The patch covered by this binder lay on the FKBP-type PPIase domain of trigger factor from Rhodobacter capsulatus. It was a mix of strands and loops, with aromatic side chains sitting among small polar residues and exposed backbone.

The target sequence: GDQVVIDFEGFLGDEPFEGGKGEEYPLVLGSNSFIPGFEDQLVGAKAGEDVEVKVTFPAEYGAAHLAGKEATFKCHVHAVKAPKPA

The starting design, a 93-residue helical minibinder: SHLREIRRWKEEFIRAFNSGEGMEEFLRRFERRLREWEREAERRREDERELRRLIRMLRRFFRRARRAFRRGNPDVLFLQFLMVLQLAAALLQ

Folding the sequences together gives this model.
Amino acid sequence: GDQVVIDFEGFLGDEPFEGGKGEEYPLVLGSNSFIPGFEDQLVGAKAGEDVEVKVTFPAEYGAAHLAGKEATFKCHVHAVKAPKPA
Amino acid sequence: SHLREIRRWKEEFIRAFNSGEGMEEFLRRFERRLREWEREAERRREDERELRRLIRMLRRFFRRARRAFRRGNPDVLFLQFLMVLQLAAALLQ
């Protein structure tokens, strides 16, 4: 899938949470290697766009206090890159 | 495929994470695999600058995950490790 390069910051309500921030971070759309539902909300995003991504951490992540909670990630898209040809 | 393997590592991570057992050994095994992936990517990639950037980010985020594990901060461990898996997907793409 396409790669998007984003800045992002995650919040529980109004509170930013530790480890929820990244800058110039490459995200491979369709990899399914991140939080469920995160990647899908960036499909079709364009460079320069701000996107608010809402995800719920799966309840089966029970060792974290984030399990079952909804987070909002405020994302800024720097670039969209097509996959490199073989 | 690399994505299938990455998903298997994610599943194994989640099992160790939820059980509270075996995480240190898991992280050591994953680190060895990560180094193999870095070498594989070095053989395939034409853009050496972008490759070096991805590897530096990978190593930084993995160190953050290990630090979070040692400090007993499971939320940060979980998020940083998933970020490492995404970077591995980008590296191997």

The binder's fourth helix ran past the target's Tyr25, Phe34 and Tyr61. Its first helix met the loops around target Ser33 and Tyr61, and its third lay against target Tyr25 and Pro26. All structures and binding effects here came from computation, not experiment. Each round tested one or more replacements on the baseline, the best design up to that point.

The first round, K10T, gave what was probably a worse binder. In the binder's first helix, Lys10 had packed against target Ser33 and hydrogen-bonded to the backbone of target Asn32 and Phe34. Threonine kept no steady contact, presumably because it was too short to reach that loop.

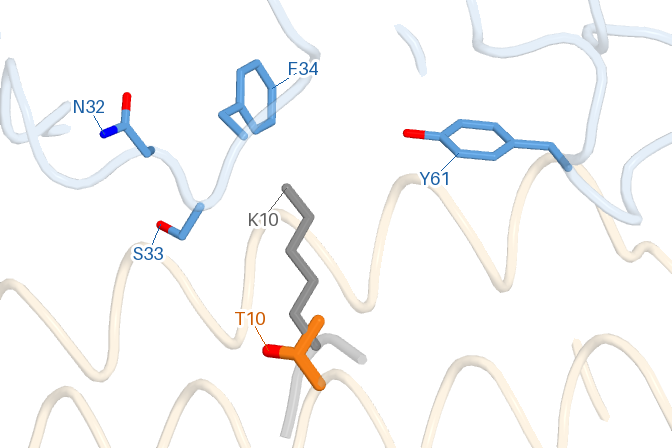
K10T near target Asn32, Ser33 and Phe34, with the old side chain in gray, the new one in orange and the target's residues in blue. Only one of the repeated predictions is pictured each time, with dashes for its possible hydrogen bonds; the text follows the consensus of the predictions, so the two can differ.

For Q86F, the model expected binding to fall sharply. Gln86, in the binder's fourth helix, had packed against target Tyr25, Leu27 and Phe34 while hydrogen-bonding to Ser31, Ser33, Glu39 and the backbone of Val28. With phenylalanine there, the binder could not be placed reliably. A bulky ring with no polar atoms seemed a poor match for that cluster of partners.

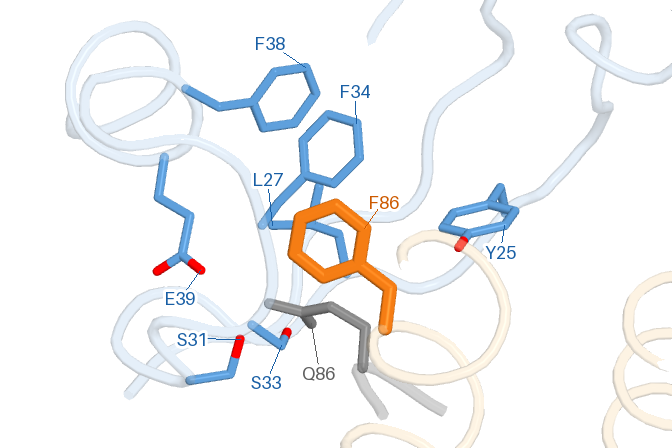
Q86F among target Tyr25, Leu27, Ser31, Ser33, Phe34 and Glu39.

When I14A, F78L and V84Q were introduced together, predicted binding declined steeply. The binder's Ile14 and Phe78 had both rested on target Tyr61, while its Val84 only grazed target Tyr25. Shrinking both neighbors of Tyr61 may have cost too much packing, but the docking was uncertain and no single replacement could be blamed.

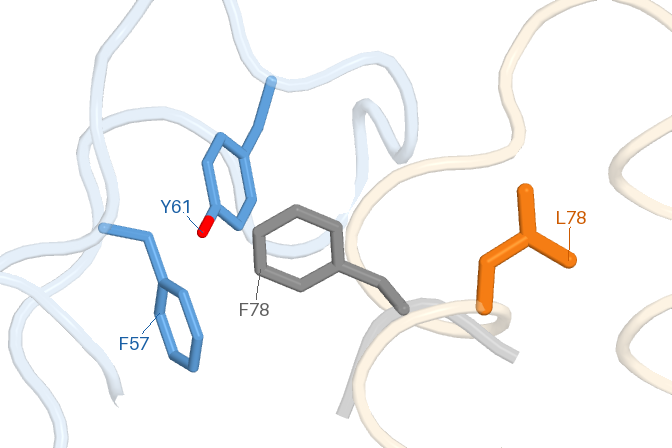
F78L beside target Phe57 and Tyr61.

F78Y on its own was flagged as a possible affinity loss. The new tyrosine in the fourth helix still lay against target Tyr61 and also touched Gly62. However, the binder's Ile14 and Phe17 lost their packing on target Tyr61 and Ala63, respectively. The added hydroxyl may have crowded this loop and eased the first helix away.

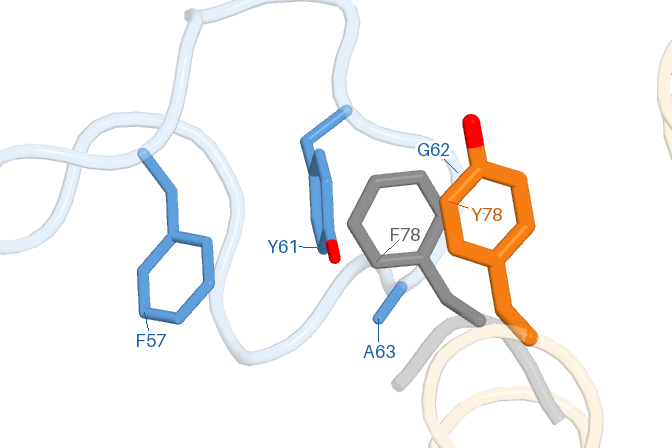
F78Y with target Phe57, Tyr61, Gly62 and Ala63.

Next came K10M, probably a weaker binder than the baseline. Methionine was long enough to keep the packing on target Ser33, but it had no amino group to offer the backbone of Asn32 and Phe34. The binder's Arg7 also lost its hydrogen bond to target Ser31. Reach alone was apparently not enough.

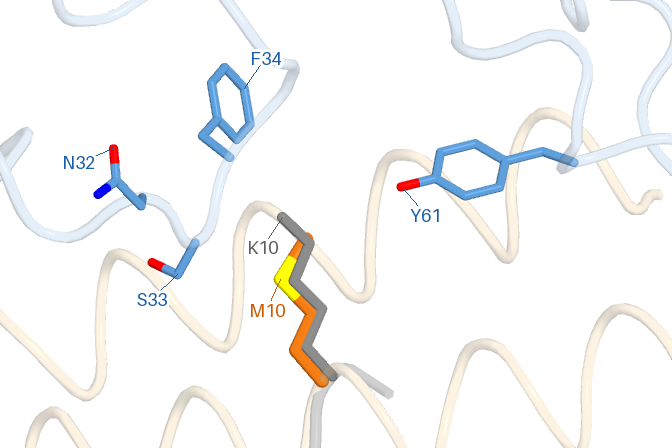
K10M facing target Asn32, Ser33 and Phe34.

With L87K, the model expected a large drop in binding. Leu87, in the binder's fourth helix, had covered target Tyr25 and Pro26, and the lysine variant yielded no trustworthy complex. A likely reason was the cost of burying a charge against those rings.

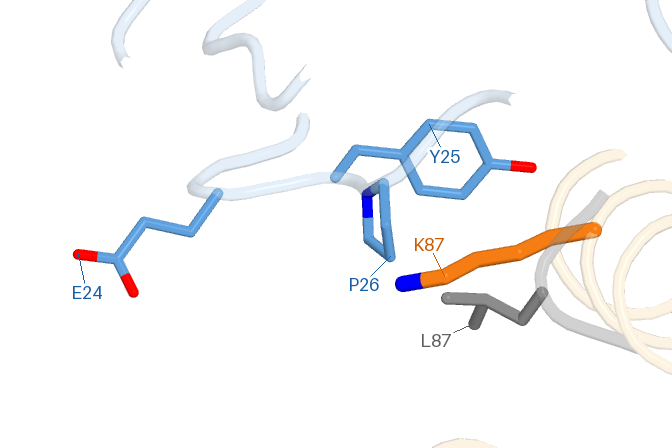
L87K next to target Glu24, Tyr25 and Pro26.

When M83L went into the baseline, predicted binding improved, and the replacement was kept. Like the methionine before it, the binder's Leu83 sat among target Phe8, Tyr25 and Phe34, with its backbone hydrogen-bonded to Tyr25. The unchanged contacts did not explain the gain, though the less flexible leucine may have fitted this aromatic pocket at a lower entropic cost.

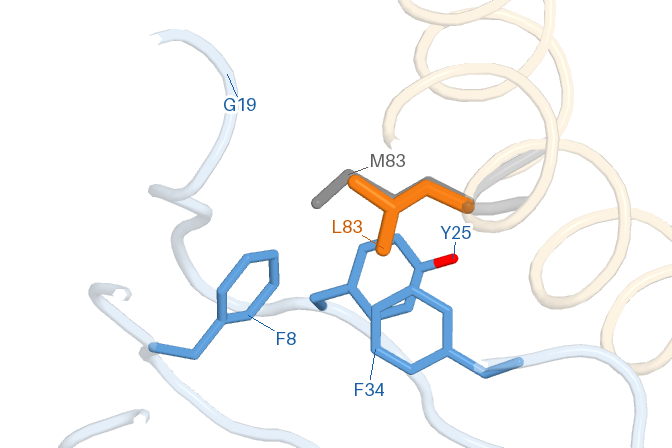
M83L among target Phe8, Tyr25 and Phe34.

K10E, tried on this new baseline, registered as a possible loss of affinity. Glutamate only brushed target Ser33, and the lysine's hydrogen bonds were gone. Backbone carbonyls need a donor, which a carboxylate cannot supply, and neither threonine nor methionine had put one within reach.

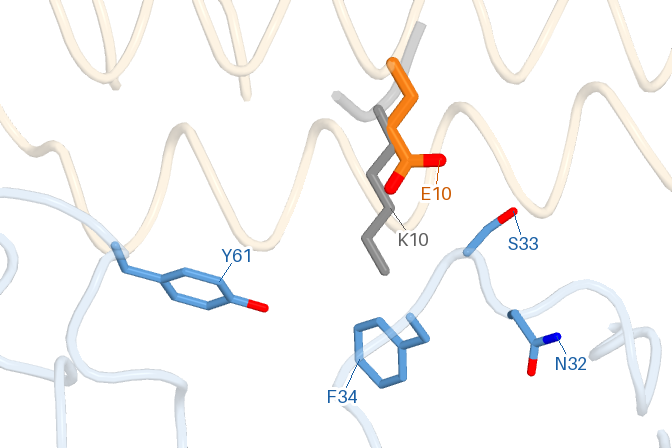
K10E beside target Asn32, Ser33 and Phe34.

D47K produced what was probably a much worse binder. Asp47 sat in a binder loop and had no lasting contact with the target, yet reversing its charge left the binding mode unresolved. The interface contacts offered no explanation.

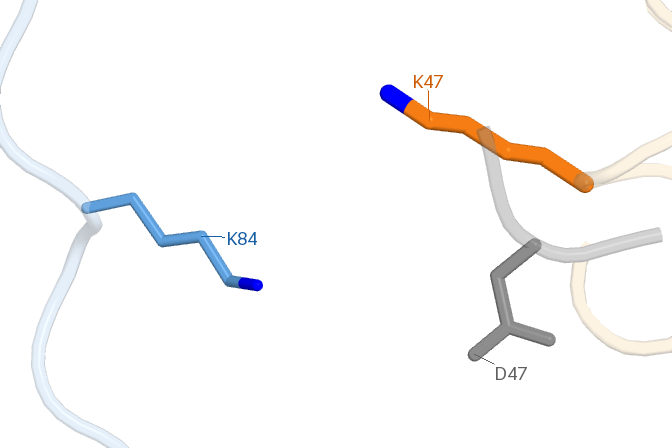
D47K shown with target Lys84.

For L82I, the model expected binding to fall a long way. Isoleucine still packed on target Phe34 from the fourth helix, but the binder's Leu3 and Arg7 came away from target Ser31, and its Lys10 stopped packing on Ser33. New contacts appeared from target Gly62 to Ala64. Branching closer to the backbone may have shifted how the helices sat on the surface.

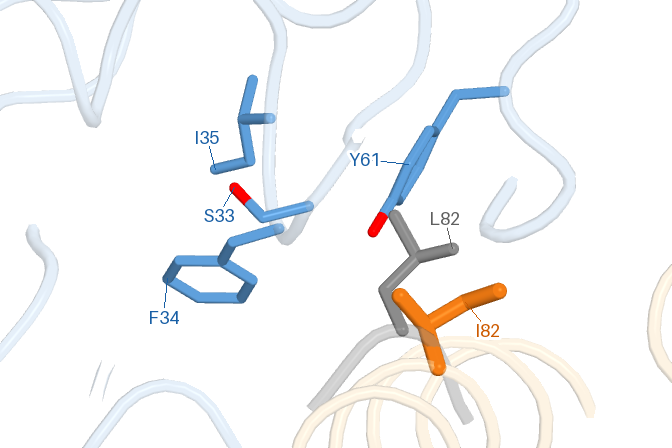
L82I with target Ser33, Phe34, Ile35 and Tyr61.

Once Q86N was introduced, predicted binding improved, and this design became the baseline. Asparagine preserved the hydrogen bonds to target Ser31, Ser33, Glu39 and the Val28 backbone, while trading packing on Phe34 for packing on Val28. The backbone of the binder's Leu87 also gained a hydrogen bond to target Tyr25. The same amide on a shorter stalk plausibly let the helix settle more snugly.

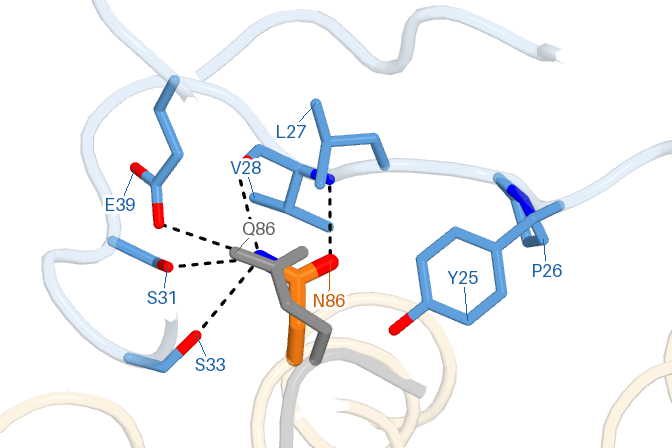
Q86N among target Tyr25, Leu27, Val28, Ser31, Ser33 and Glu39.

The combination of R7H, F78L and L87M came out as probably neutral for affinity, and the baseline stayed as it was. In the binder, His7 kept the hydrogen bond to the backbone of target Ser31 but not Gly30. Leu78 held on to target Tyr61 but let go of Phe57. Met87 still covered target Tyr25 and Pro26, though without the backbone hydrogen bond. Each new side chain did part of the old job, and small gains and losses may have canceled.

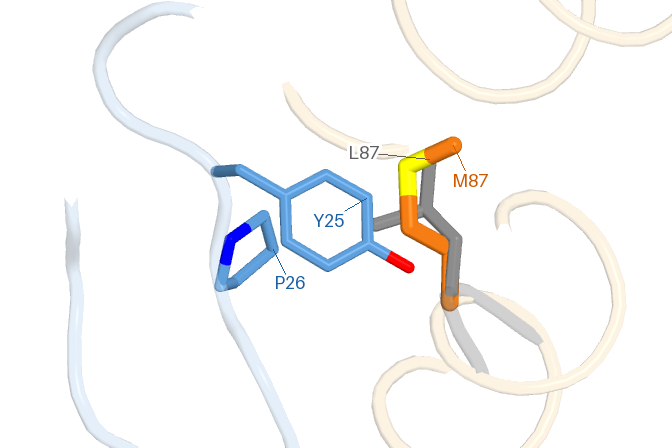
L87M against target Tyr25 and Pro26.

F17L, R45W and F78V together made what was probably a better binder, and all three were carried forward. In the first helix, Leu17 packed on target Tyr61 and Ala63, where phenylalanine had touched Ala63 and Ala64. Val78 kept target Tyr61 but gave up Phe57, and the binder's Leu82 now reached Tyr61 too. Binder loop position 45 stayed clear of the target, while the binder's Gln93 lost its hydrogen bonds to target Gly1 and Gln3. Smaller side chains may have gathered more closely around Tyr61, but the credit belonged to the set.

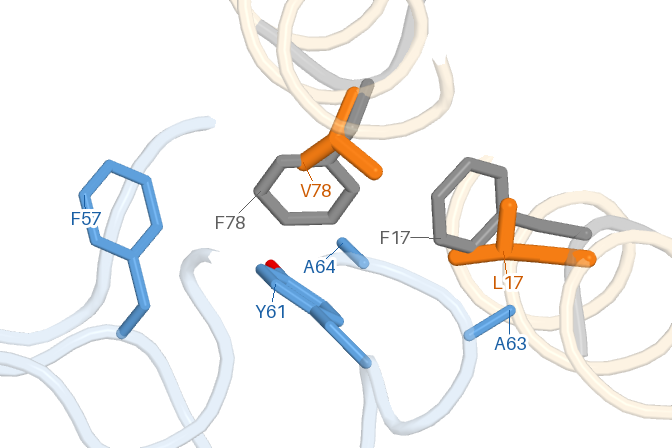
F17L and F78V around target Phe57, Tyr61, Ala63 and Ala64.

For N86Y, the model expected binding to drop markedly. Tyrosine packed against target Tyr25, Leu27, Phe34 and Glu39 and still hydrogen-bonded to Glu39, but the bonds to Val28, Ser31 and Ser33 disappeared. The binder's Arg7 and Lys10 also lost their bonds to target Ser31 and Asn32, respectively. As with phenylalanine, a ring seemed too large for the site, and a hydroxyl could not stand in for an amide.

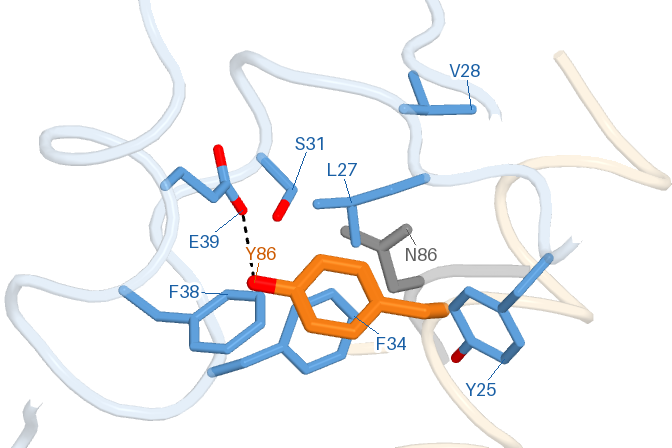
N86Y among target Tyr25, Leu27, Val28, Ser31, Phe34 and Glu39.

When D47E was introduced, predicted binding declined severely, and no dependable pose emerged. This replacement kept the negative charge, so charge alone could not account for both results at this non-contacting position. Aspartate may have helped shape the binder's own loop, but that remained a guess.

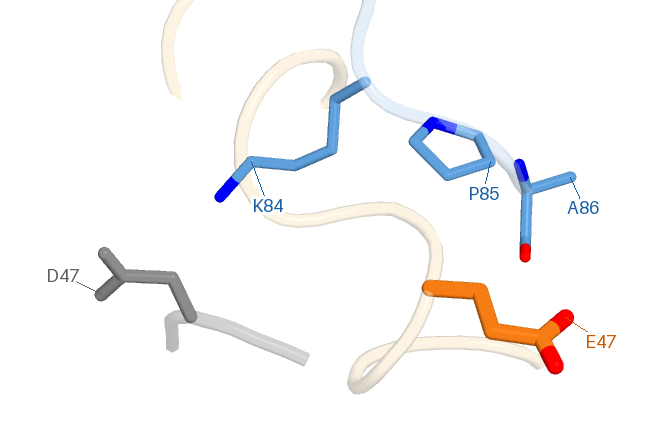
D47E laid onto the earlier design's pose, with target Lys84, Pro85 and Ala86.

P74S, V76A and L83M, all in the fourth helix, were jointly flagged for a possible affinity loss. The binder's Ser74 touched target Ala64 but no longer Ala63, and its Ala76 hardly reached target Glu18, where valine had packed. Met83 met the same aromatic residues as leucine. Undoing the earlier M83L may have contributed, as may the thinner packing, but their effects could not be separated.

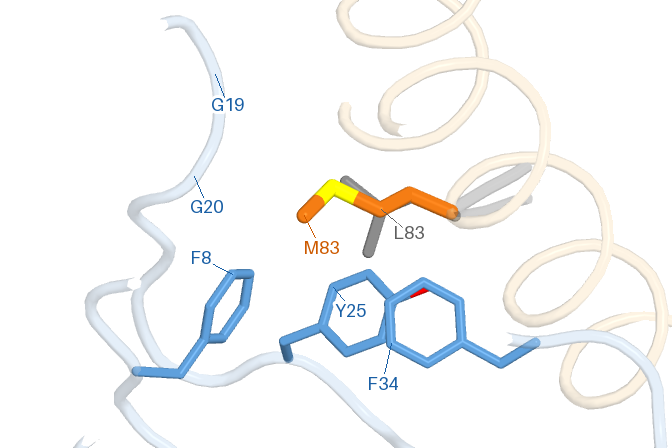
L83M within reach of target Phe8, Tyr25 and Phe34.

The best design overall carried F17L, R45W, F78V, M83L and Q86N. It was predicted to bind far better than the starting design, with a confidently modeled interface.

Its sequence: SHLREIRRWKEEFIRALNSGEGMEEFLRRFERRLREWEREAERRWEDERELRRLIRMLRRFFRRARRAFRRGNPDVLVLQFLLVLNLAAALLQ

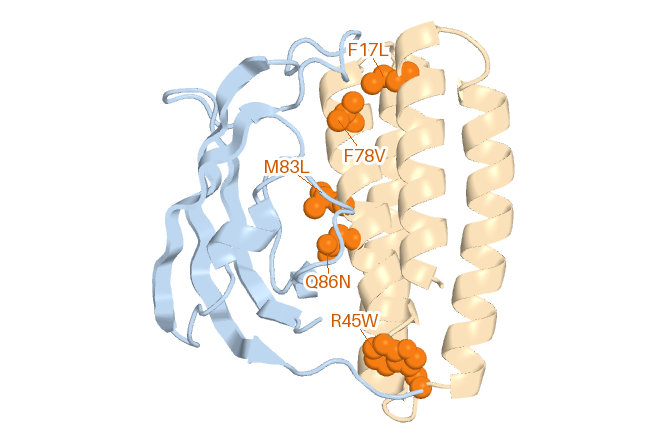
The final complex, with the target in pale blue, the binder in pale orange and the side chains that differ from the start as orange spheres.

For this target, the predictions favored a fourth helix with closely fitting hydrophobic side chains. That meant leucine at binder position 83 against target Phe8, Tyr25 and Phe34, leucine rather than isoleucine at 82, and a nonpolar residue at 87 over target Tyr25 and Pro26. Around target Tyr61, the preferred set was aliphatic, with the binder's Ile14, Leu17 and Val78, although the last two were only tested as part of a group.

The favored polar anchors were a small amide at binder position 86, bonding to target Val28, Ser31, Ser33 and Glu39, and lysine at 10, reaching the backbone of target Asn32 and Phe34. The predictions argued against aromatic rings at binder position 86, lysine at 87, tyrosine at 78 and losing the long donor at 10. They also favored leaving the binder's Asp47 alone, even though it made no steady contact with the target.